Student: The target is a Rap1a immunity protein domain-containing protein from Gammaproteobacteria: MKVSKVILIVGMFFLFTNQVNALSVSNYKKLKKDDFSILKTHVNGVGQGIGWGNTLVENRLKQKLYCSPQKIALNAGNFITIIDTEIESGNWENTDPIELILIIGLEKTFPCE

The starting antibody Fv, numbered sequentially along each chain, is: VH: EVQLVQSGPELKKPGASVKVSCKASGYTYTDYSINWVRQAPGQGLEWMGWIDFFNGETTYADDFKGRFVFSLDTSVSTAYLQISSLKAEDTAVYYCERTGSYHNWGQGTLVTVSS VL: DIQVTQSPSSLSASVGDRVTITCITSTDAGTWLNWYQQKPGKVPKLLISGASYLRPGVPSRFSGSGSGTDFTLTISSLQPEDVATYYCLQIDTDVDTFGQGTKVEIK

Modelled complex:
Amino acid sequence: MKVSKVILIVGMFFLFTNQVNALSVSNYKKLKKDDFSILKTHVNGVGQGIGWGNTLVENRLKQKLYCSPQKIALNAGNFITIIDTEIESGNWENTDPIELILIIGLEKTFPCE
Amino acid sequence: EVQLVQSGPELKKPGASVKVSCKASGYTYTDYSINWVRQAPGQGLEWMGWIDFFNGETTYADDFKGRFVFSLDTSVSTAYLQISSLKAEDTAVYYCERTGSYHNWGQGTLVTVSS
Amino acid sequence: DIQVTQSPSSLSASVGDRVTITCITSTDAGTWLNWYQQKPGKVPKLLISGASYLRPGVPSRFSGSGSGTDFTLTISSLQPEDVATYYCLQIDTDVDTFGQGTKVEIK
Repeated sequence: MKVSKVILIVGMFFLFTNQVNALSVSNYKKLKKDDFSILKTHVNGVGQGIGWGNTLVENRLKQKLYCSPQKIALNAGNFITIIDTEIESGNWENTDPIELILIIGLEKTFPCE
Repeated sequence: EVQLVQSGPELKKPGASVKVSCKASGYTYTDYSINWVRQAPGQGLEWMGWIDFFNGETTYADDFKGRFVFSLDTSVSTAYLQISSLKAEDTAVYYCERTGSYHNWGQGTLVTVSS
Repeated sequence: DIQVTQSPSSLSASVGDRVTITCITSTDAGTWLNWYQQKPGKVPKLLISGASYLRPGVPSRFSGSGSGTDFTLTISSLQPEDVATYYCLQIDTDVDTFGQGTKVEIK
């Protein structure tokens, strides 16, 4: 009985949370067809967060993961293009998270040298 | 206000071509993908494929590879379905569907192919 | 080569009845299944996204459930305006697939 109450409460808690999880390649492709505006919002949030992380790493470690053009603000369209290019390379599985794919794609697109 | 307005009905002979338009208004064209759906008279819905309004990426279901071509004219926020070498079995209503935060359907375009 | 099978193909029920329509997919869809309503002479309308998410403006008597390969659309109390054909759509990474439809009529 006590274990059943705990399982029920946890189950109800998950029903009421707005969870943001890593997005697989397969679900990324499905969202492109079913709800592109949700995909765009998710990818933009992830990409902007990565950008701020890159700035903080530079400040603290004097190195960057990638070196974007100074006069160009990256947007959802840029991030989607980078993700799509990286998926097309064929080195990724359908279960792989697009958030990691974006980081790797940013490093390849904007190398620091 | 969100609207998808399709071109009017078409009567064609076998072997001809037709181009159905689907004009989107009331929102940013880069926020949407367009699905194309066919419904033959008295039949169910068939998913034909989609086109990404953002980058023009397309996918076609197997039965629609070849004679069916999706395209965009972003300057007028319009998606197109072109069907070449029309056959009698292409007689159907063709719908466009916008996907995104809202799913909106065009009113449908009846294409009739008869000799 | 995805197959999506709805049952029943048609049904007739009385106003106020509970109506259940099932959709079985040949591949694991997770929760990537939508439900559409098409009233006679009208364009299709999205009722439910992601197996169970009720779209804004859809009456609360509609609900969806299921995951994997088995999905259900329920109308808790059938109304006259619910006379329609109902379709499920499986969303896959490449192509999407409609079920054959379920025609709902009033006795």

Where is the site?

Tutor: It covers a mostly helical target stretch from S26 to K40, rich in lysines, plus nearby residues such as G77 and D84. All structures and binding effects here are computed, and none is measured. Each design is compared with the reference, the best so far.

Student: Do light-chain I to Q at position 91 and D to W at position 92 gain or lose affinity?

Tutor: They lose much predicted affinity, leaving no reliable pose. I91 originally rests against target K30 and D34, while D92's backbone hydrogen-bonds to target K33. Added polarity or bulk could be responsible.

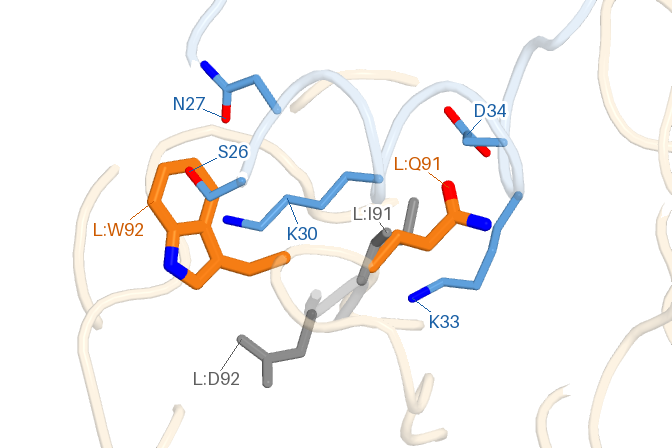
Light-chain Q91 and W92 overlaid on the reference pose near target K30, K33 and D34, with old side chains gray, new ones orange and target residues blue. In every panel, a dashed line is a polar contact in that particular model; the description keeps to bonds found in a majority of the models.

Student: Is binding stronger or weaker with heavy-chain S to E at position 33 and light-chain D to S at position 92?

Tutor: Far weaker, with no dependable pose predicted. S33 normally hydrogen-bonds to target K32's backbone. Glutamate may not fit there, though the light-chain mutation could also contribute.

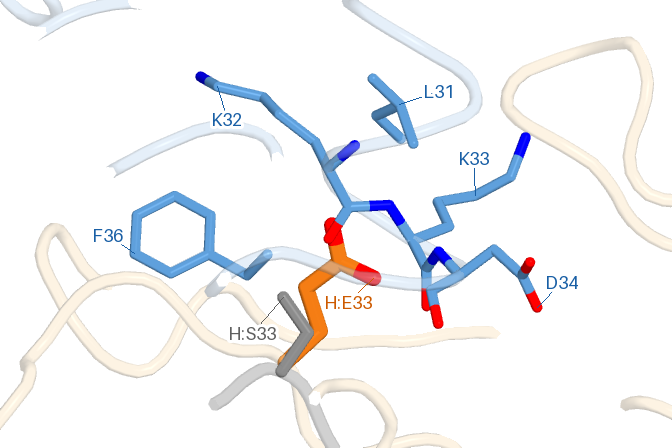
Heavy-chain E33 overlaid on the reference pose near target K32, K33 and D34.

Student: Does binding survive light-chain I to N at position 91 intact?

Tutor: No, predicted binding weakens sharply and the pose becomes uncertain. This lone mutation suggests that packing against target K30 and D34 needs a nonpolar side chain.

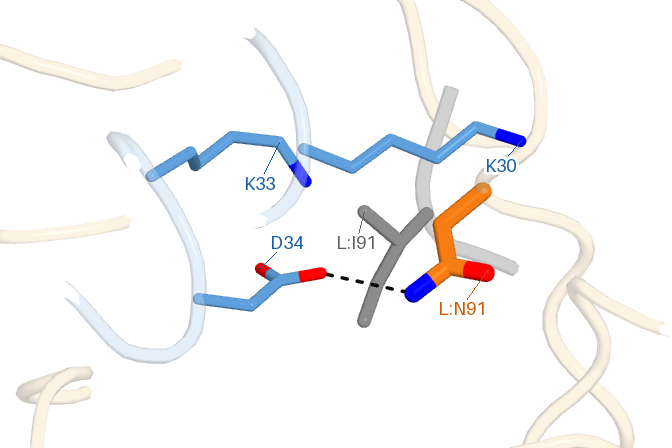
Light-chain N91 with target K30, K33 and D34.

Student: How is binding affected by heavy-chain T to K at position 99?

Tutor: Very negatively, with no convincing pose predicted. T99, in CDR-H3, hydrogen-bonds to target K33's backbone and touches K33 and D34. Positive charge near D34 is apparently not sufficient.

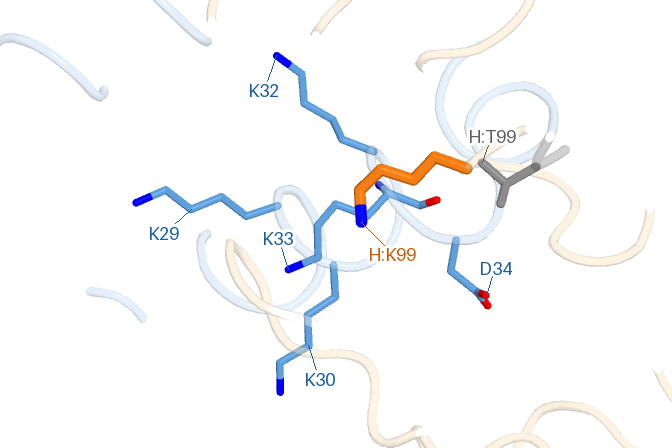
Heavy-chain K99 overlaid on the reference pose near target K33 and D34.

Student: Does heavy-chain D to G at position 31 outperform the reference?

Tutor: No, predicted binding is on par. The salt bridge to target K40 disappears, as does heavy-chain E57's to target K32, so neither seems essential here. The reference stays.

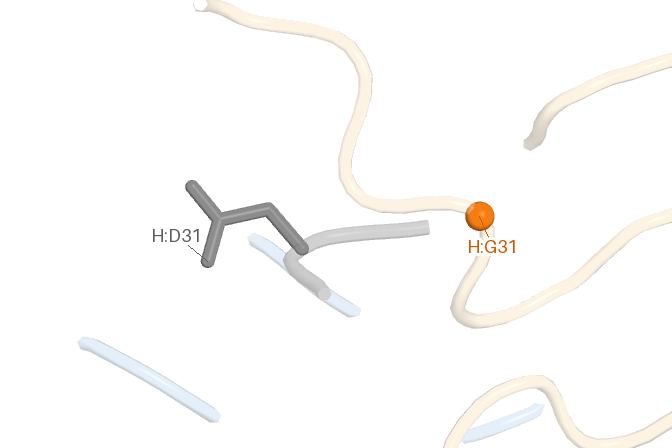
Heavy-chain position 31, D to G, with the old binder overlaid on the new pose.

Student: Do heavy-chain Y to D at position 102 and light-chain T to D at position 93 gain or lose affinity?

Tutor: They gain predicted affinity, and this becomes the reference. Light-chain T93 only touches target S26, whereas D93 also hydrogen-bonds to target S26 and N94 and packs against K29 and K30, lysines that plausibly welcome an acid. Heavy-chain 102 makes no lasting contact either way, but the two mutations' contributions cannot be separated.

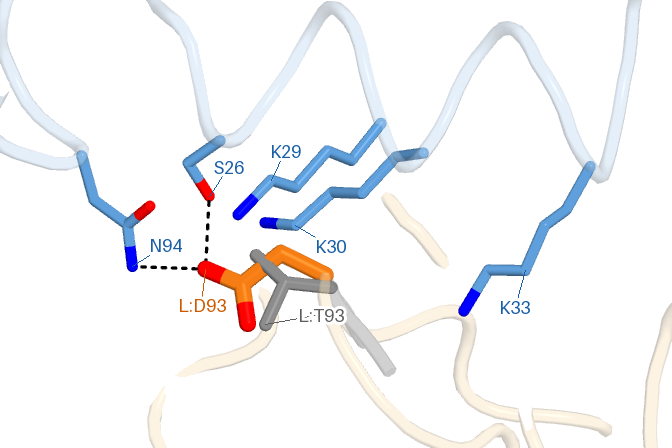
Light-chain D93 with target S26, K29, K30 and N94.

Student: Stronger or weaker with heavy-chain T to F at position 99?

Tutor: Much weaker, by prediction. The ring packs against target K33 and D34 but cannot replace threonine's hydrogen bond. Heavy-chain S101 and H103 also lose hydrogen bonds to the target, suggesting a disturbed loop.

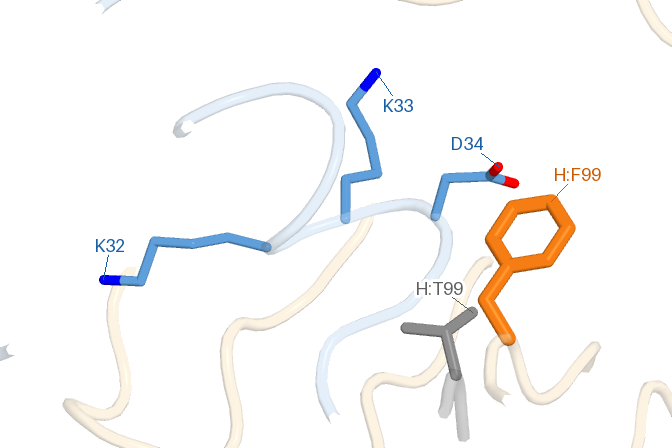
Heavy-chain F99 with target K32, K33 and D34.

Student: Does binding survive heavy-chain T to I at position 30 and light-chain D to E at position 93?

Tutor: Yes, it is predicted to stay intact, without displacing the reference. Heavy-chain 30 gives up only a glancing contact with target K40. Light-chain E93 loses the bond to target N94 but keeps S26, K29 and K30, and its backbone bonds to K33. Either acid seems acceptable.

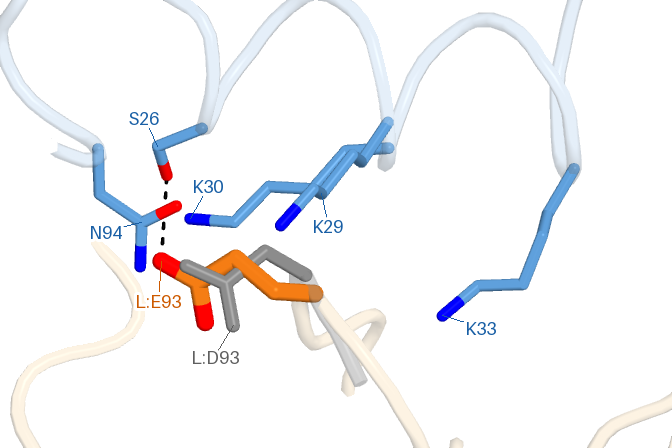
Light-chain E93 with target S26, K29, K30, K33 and N94.

Student: How do light-chain N to R at position 34 and I to S at position 91 affect binding?

Tutor: Very negatively in the prediction, which finds no settled pose. Light-chain N34 ordinarily hydrogen-bonds to target D34, which I91 also touches. Arginine might crowd that spot, and serine offers little nonpolar surface.

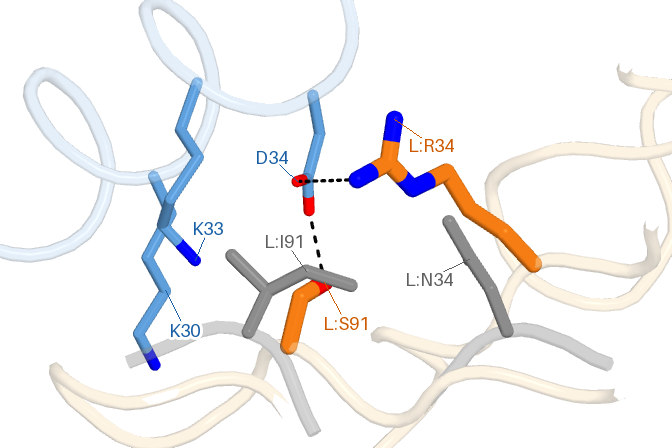
Light-chain R34 and S91 with target K30, K33 and D34.

Student: Does heavy-chain S to F at position 33, with light-chain D to S at position 96, outperform the reference?

Tutor: No, it is predicted to underperform badly, without a trustworthy pose. Phenylalanine lacks the hydroxyl suited to bonding target K32's backbone, and serine cannot keep D96's salt bridge to target K33. Either loss could matter.

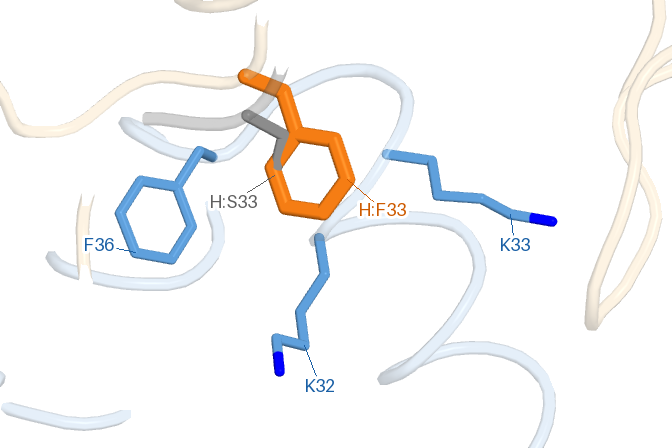
Heavy-chain F33 with target K32, K33 and F36.

Student: Do heavy-chain S to Q at position 33 and S to R at position 101 gain or lose affinity?

Tutor: Predicted affinity falls steeply, and no clear pose emerges. In the reference, these serines bond to target K32 and S37, respectively. Longer side chains may obstruct that close approach.

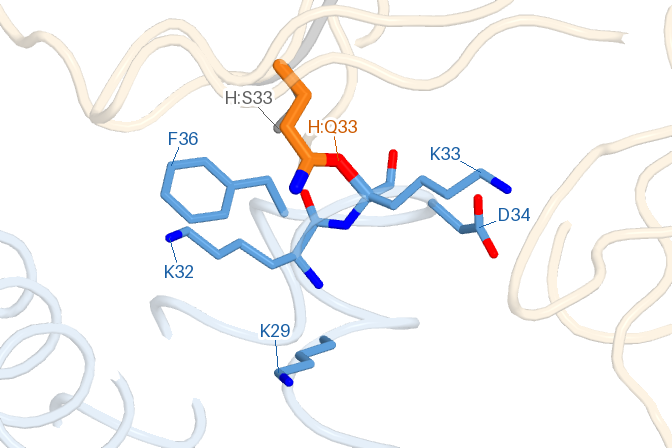
Heavy-chain Q33 with target K32, K33, D34 and F36.

Student: Stronger or weaker with heavy-chain D to L at position 52?

Tutor: Stronger in the model, making this the reference. D52, in CDR-H2, forms a salt bridge with target K32 but sits near the like-charged target D84. Leucine packs against K32 and target F36, and heavy-chain G100 gains a backbone bond to target D34. Better packing and less repulsion probably outweigh the lost bridge and the hydrogen bonds lost by heavy-chain N35 and N55.

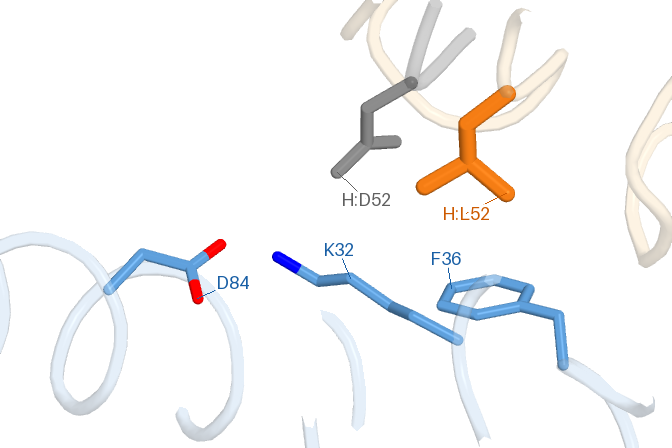
Heavy-chain L52 with target K32, F36 and D84.

Student: Does binding survive heavy-chain S to K at position 33 and F to W at position 54?

Tutor: No, predicted binding drops drastically, leaving the pose unresolved. S33 normally meets target K32's backbone, and F54 lies against target F36 and G77. Both replacements are larger, so crowding is plausible.

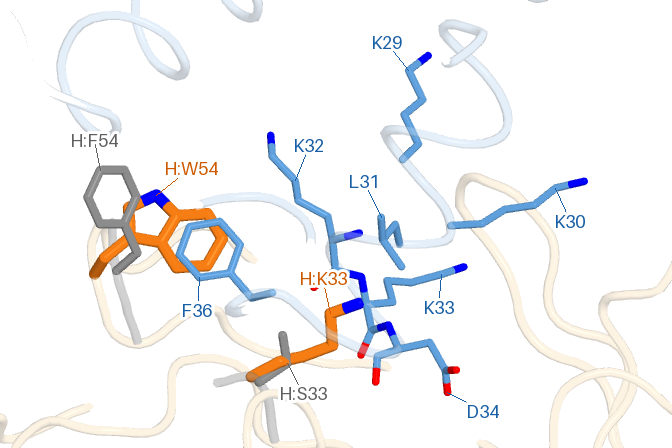
Heavy-chain K33 and W54 overlaid on the reference pose near target K32, K33 and F36.

Student: How is binding affected by heavy-chain F to D at position 54?

Tutor: Negatively, the prediction says. Aspartate still touches target F36 but loses G77. A small charged group probably covers this nonpolar patch less well than a ring.

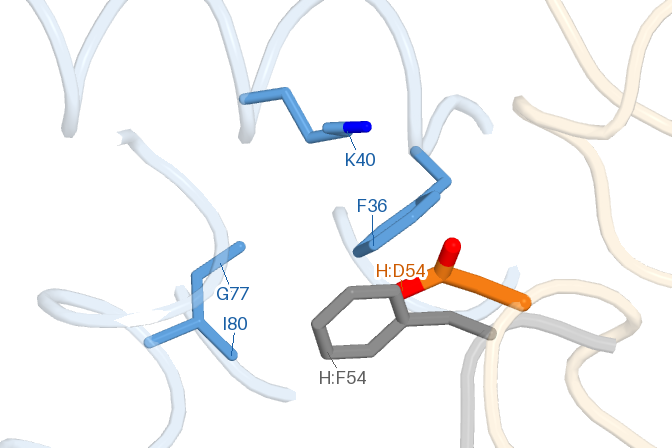
Heavy-chain D54 with target F36, K40, G77 and I80.

Student: Does heavy-chain T to R at position 99, with light-chain I to V at position 91, outperform the reference?

Tutor: Yes, it is predicted to, and it becomes the reference. R99 trades the bond to target K33's backbone for a salt bridge with target D34, while V91 preserves packing against target K30 and D34. Heavy-chain S33 now bonds to K33's backbone instead of K32's, and heavy-chain D31 and Y32 engage target S37. Given lysine's result at 99, arginine's geometry or the room valine frees may matter, but neither mutation is isolated.

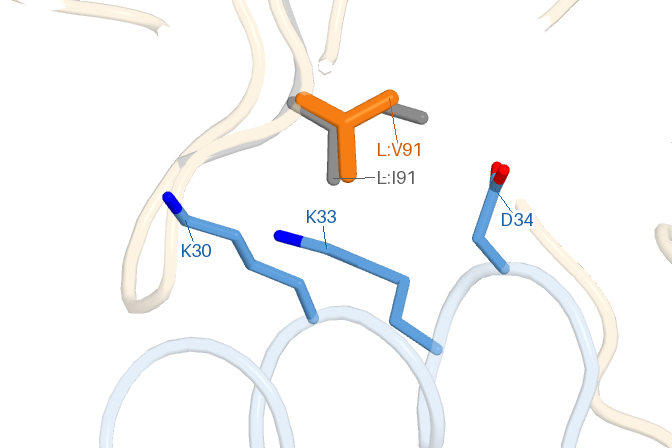
Light-chain V91 with target K30, K33 and D34.

Student: On this reference, does heavy-chain D to G at position 31 gain or lose affinity?

Tutor: It loses predicted affinity. D31 now has a backbone bond to target S37 besides its bridge to K40, whereas glycine only grazes target F36 and S37. Heavy-chain Y32, W47 and G100 lose contacts too. The previously neutral mutation seems costly once this loop is more engaged.

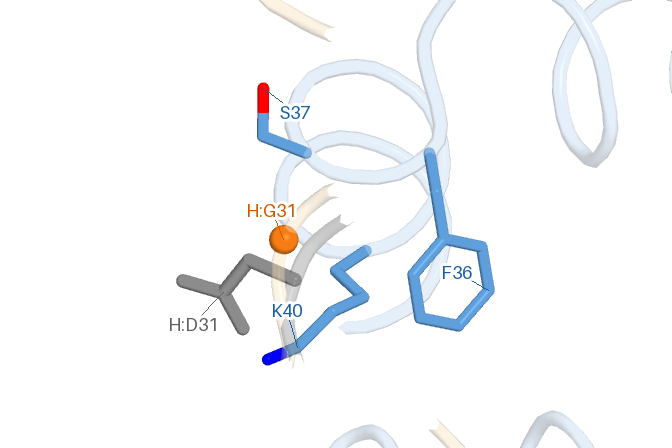
Heavy-chain G31 with target F36, S37 and K40.

Student: Stronger or weaker with heavy-chain S to T at position 101?

Tutor: Neither; predicted binding is about equal, and the reference stays. Both residues hydrogen-bond to target D35 through their backbone, which probably makes the extra methyl unimportant.

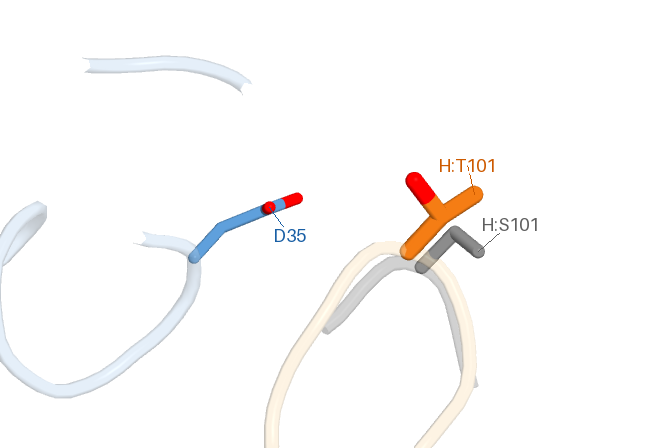
Heavy-chain T101 with target D35.

Student: Does binding survive light-chain V to P at position 95 intact?

Tutor: No, it weakens greatly in the model. Valine only brushes target K33, so losing that contact explains little. Proline may reshape CDR-L3: light-chain W32 loses target N27, heavy-chain S101 loses target D35, and heavy-chain R99 ends up near the like-charged target K33.

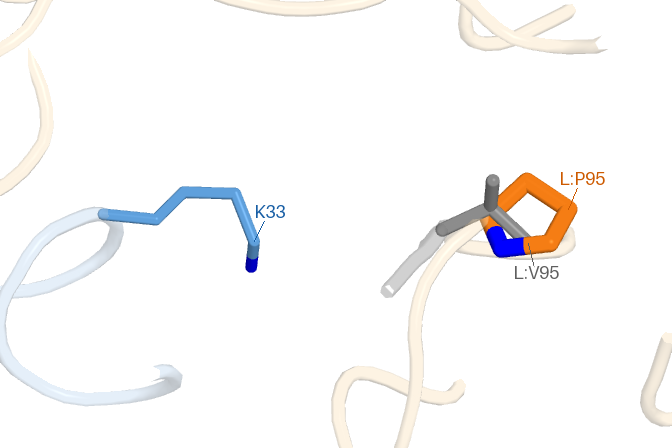
Light-chain P95 with target K33.

Student: Which design is best overall?

Tutor: The one carrying heavy-chain L52, R99 and D102 with light-chain V91 and D93. It has a confidently modelled interface and is predicted to bind far better than the start: VH: EVQLVQSGPELKKPGASVKVSCKASGYTYTDYSINWVRQAPGQGLEWMGWILFFNGETTYADDFKGRFVFSLDTSVSTAYLQISSLKAEDTAVYYCERRGSDHNWGQGTLVTVSS VL: DIQVTQSPSSLSASVGDRVTITCITSTDAGTWLNWYQQKPGKVPKLLISGASYLRPGVPSRFSGSGSGTDFTLTISSLQPEDVATYYCLQVDDDVDTFGQGTKVEIK

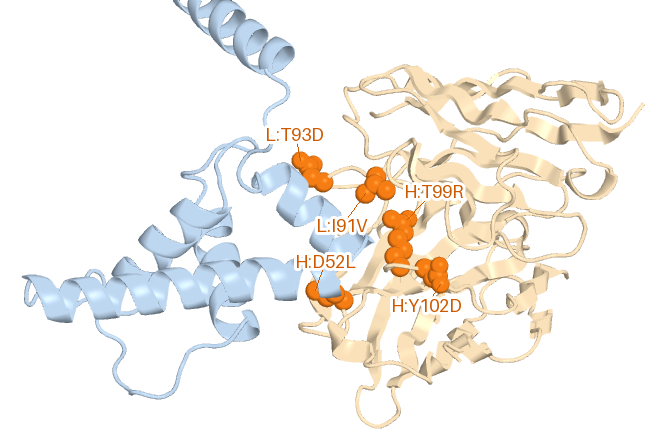
The final complex, with the target pale blue, the binder pale orange and side chains differing from the start as orange spheres.

Student: What does this target want from a binder?

Tutor: The predictions favor enclosing target K30 through D34. Target K33 meets light-chain D96's charge, the backbones of light-chain 92 and 94, and heavy-chain W47 and W50. Target D34 suits heavy-chain arginine at 99, at least alongside light-chain valine at 91. They also favor acids at light-chain 93 and heavy-chain 31, near target lysines, and nonpolar heavy-chain 52 and 54 against target F36.

They disfavor polar residues at light-chain 91, proline at light-chain 95, aspartate at heavy-chain 54, and lysine or phenylalanine alone at heavy-chain 99. Keeping heavy-chain 33 a small serine looks safest, although every larger replacement comes with a second mutation.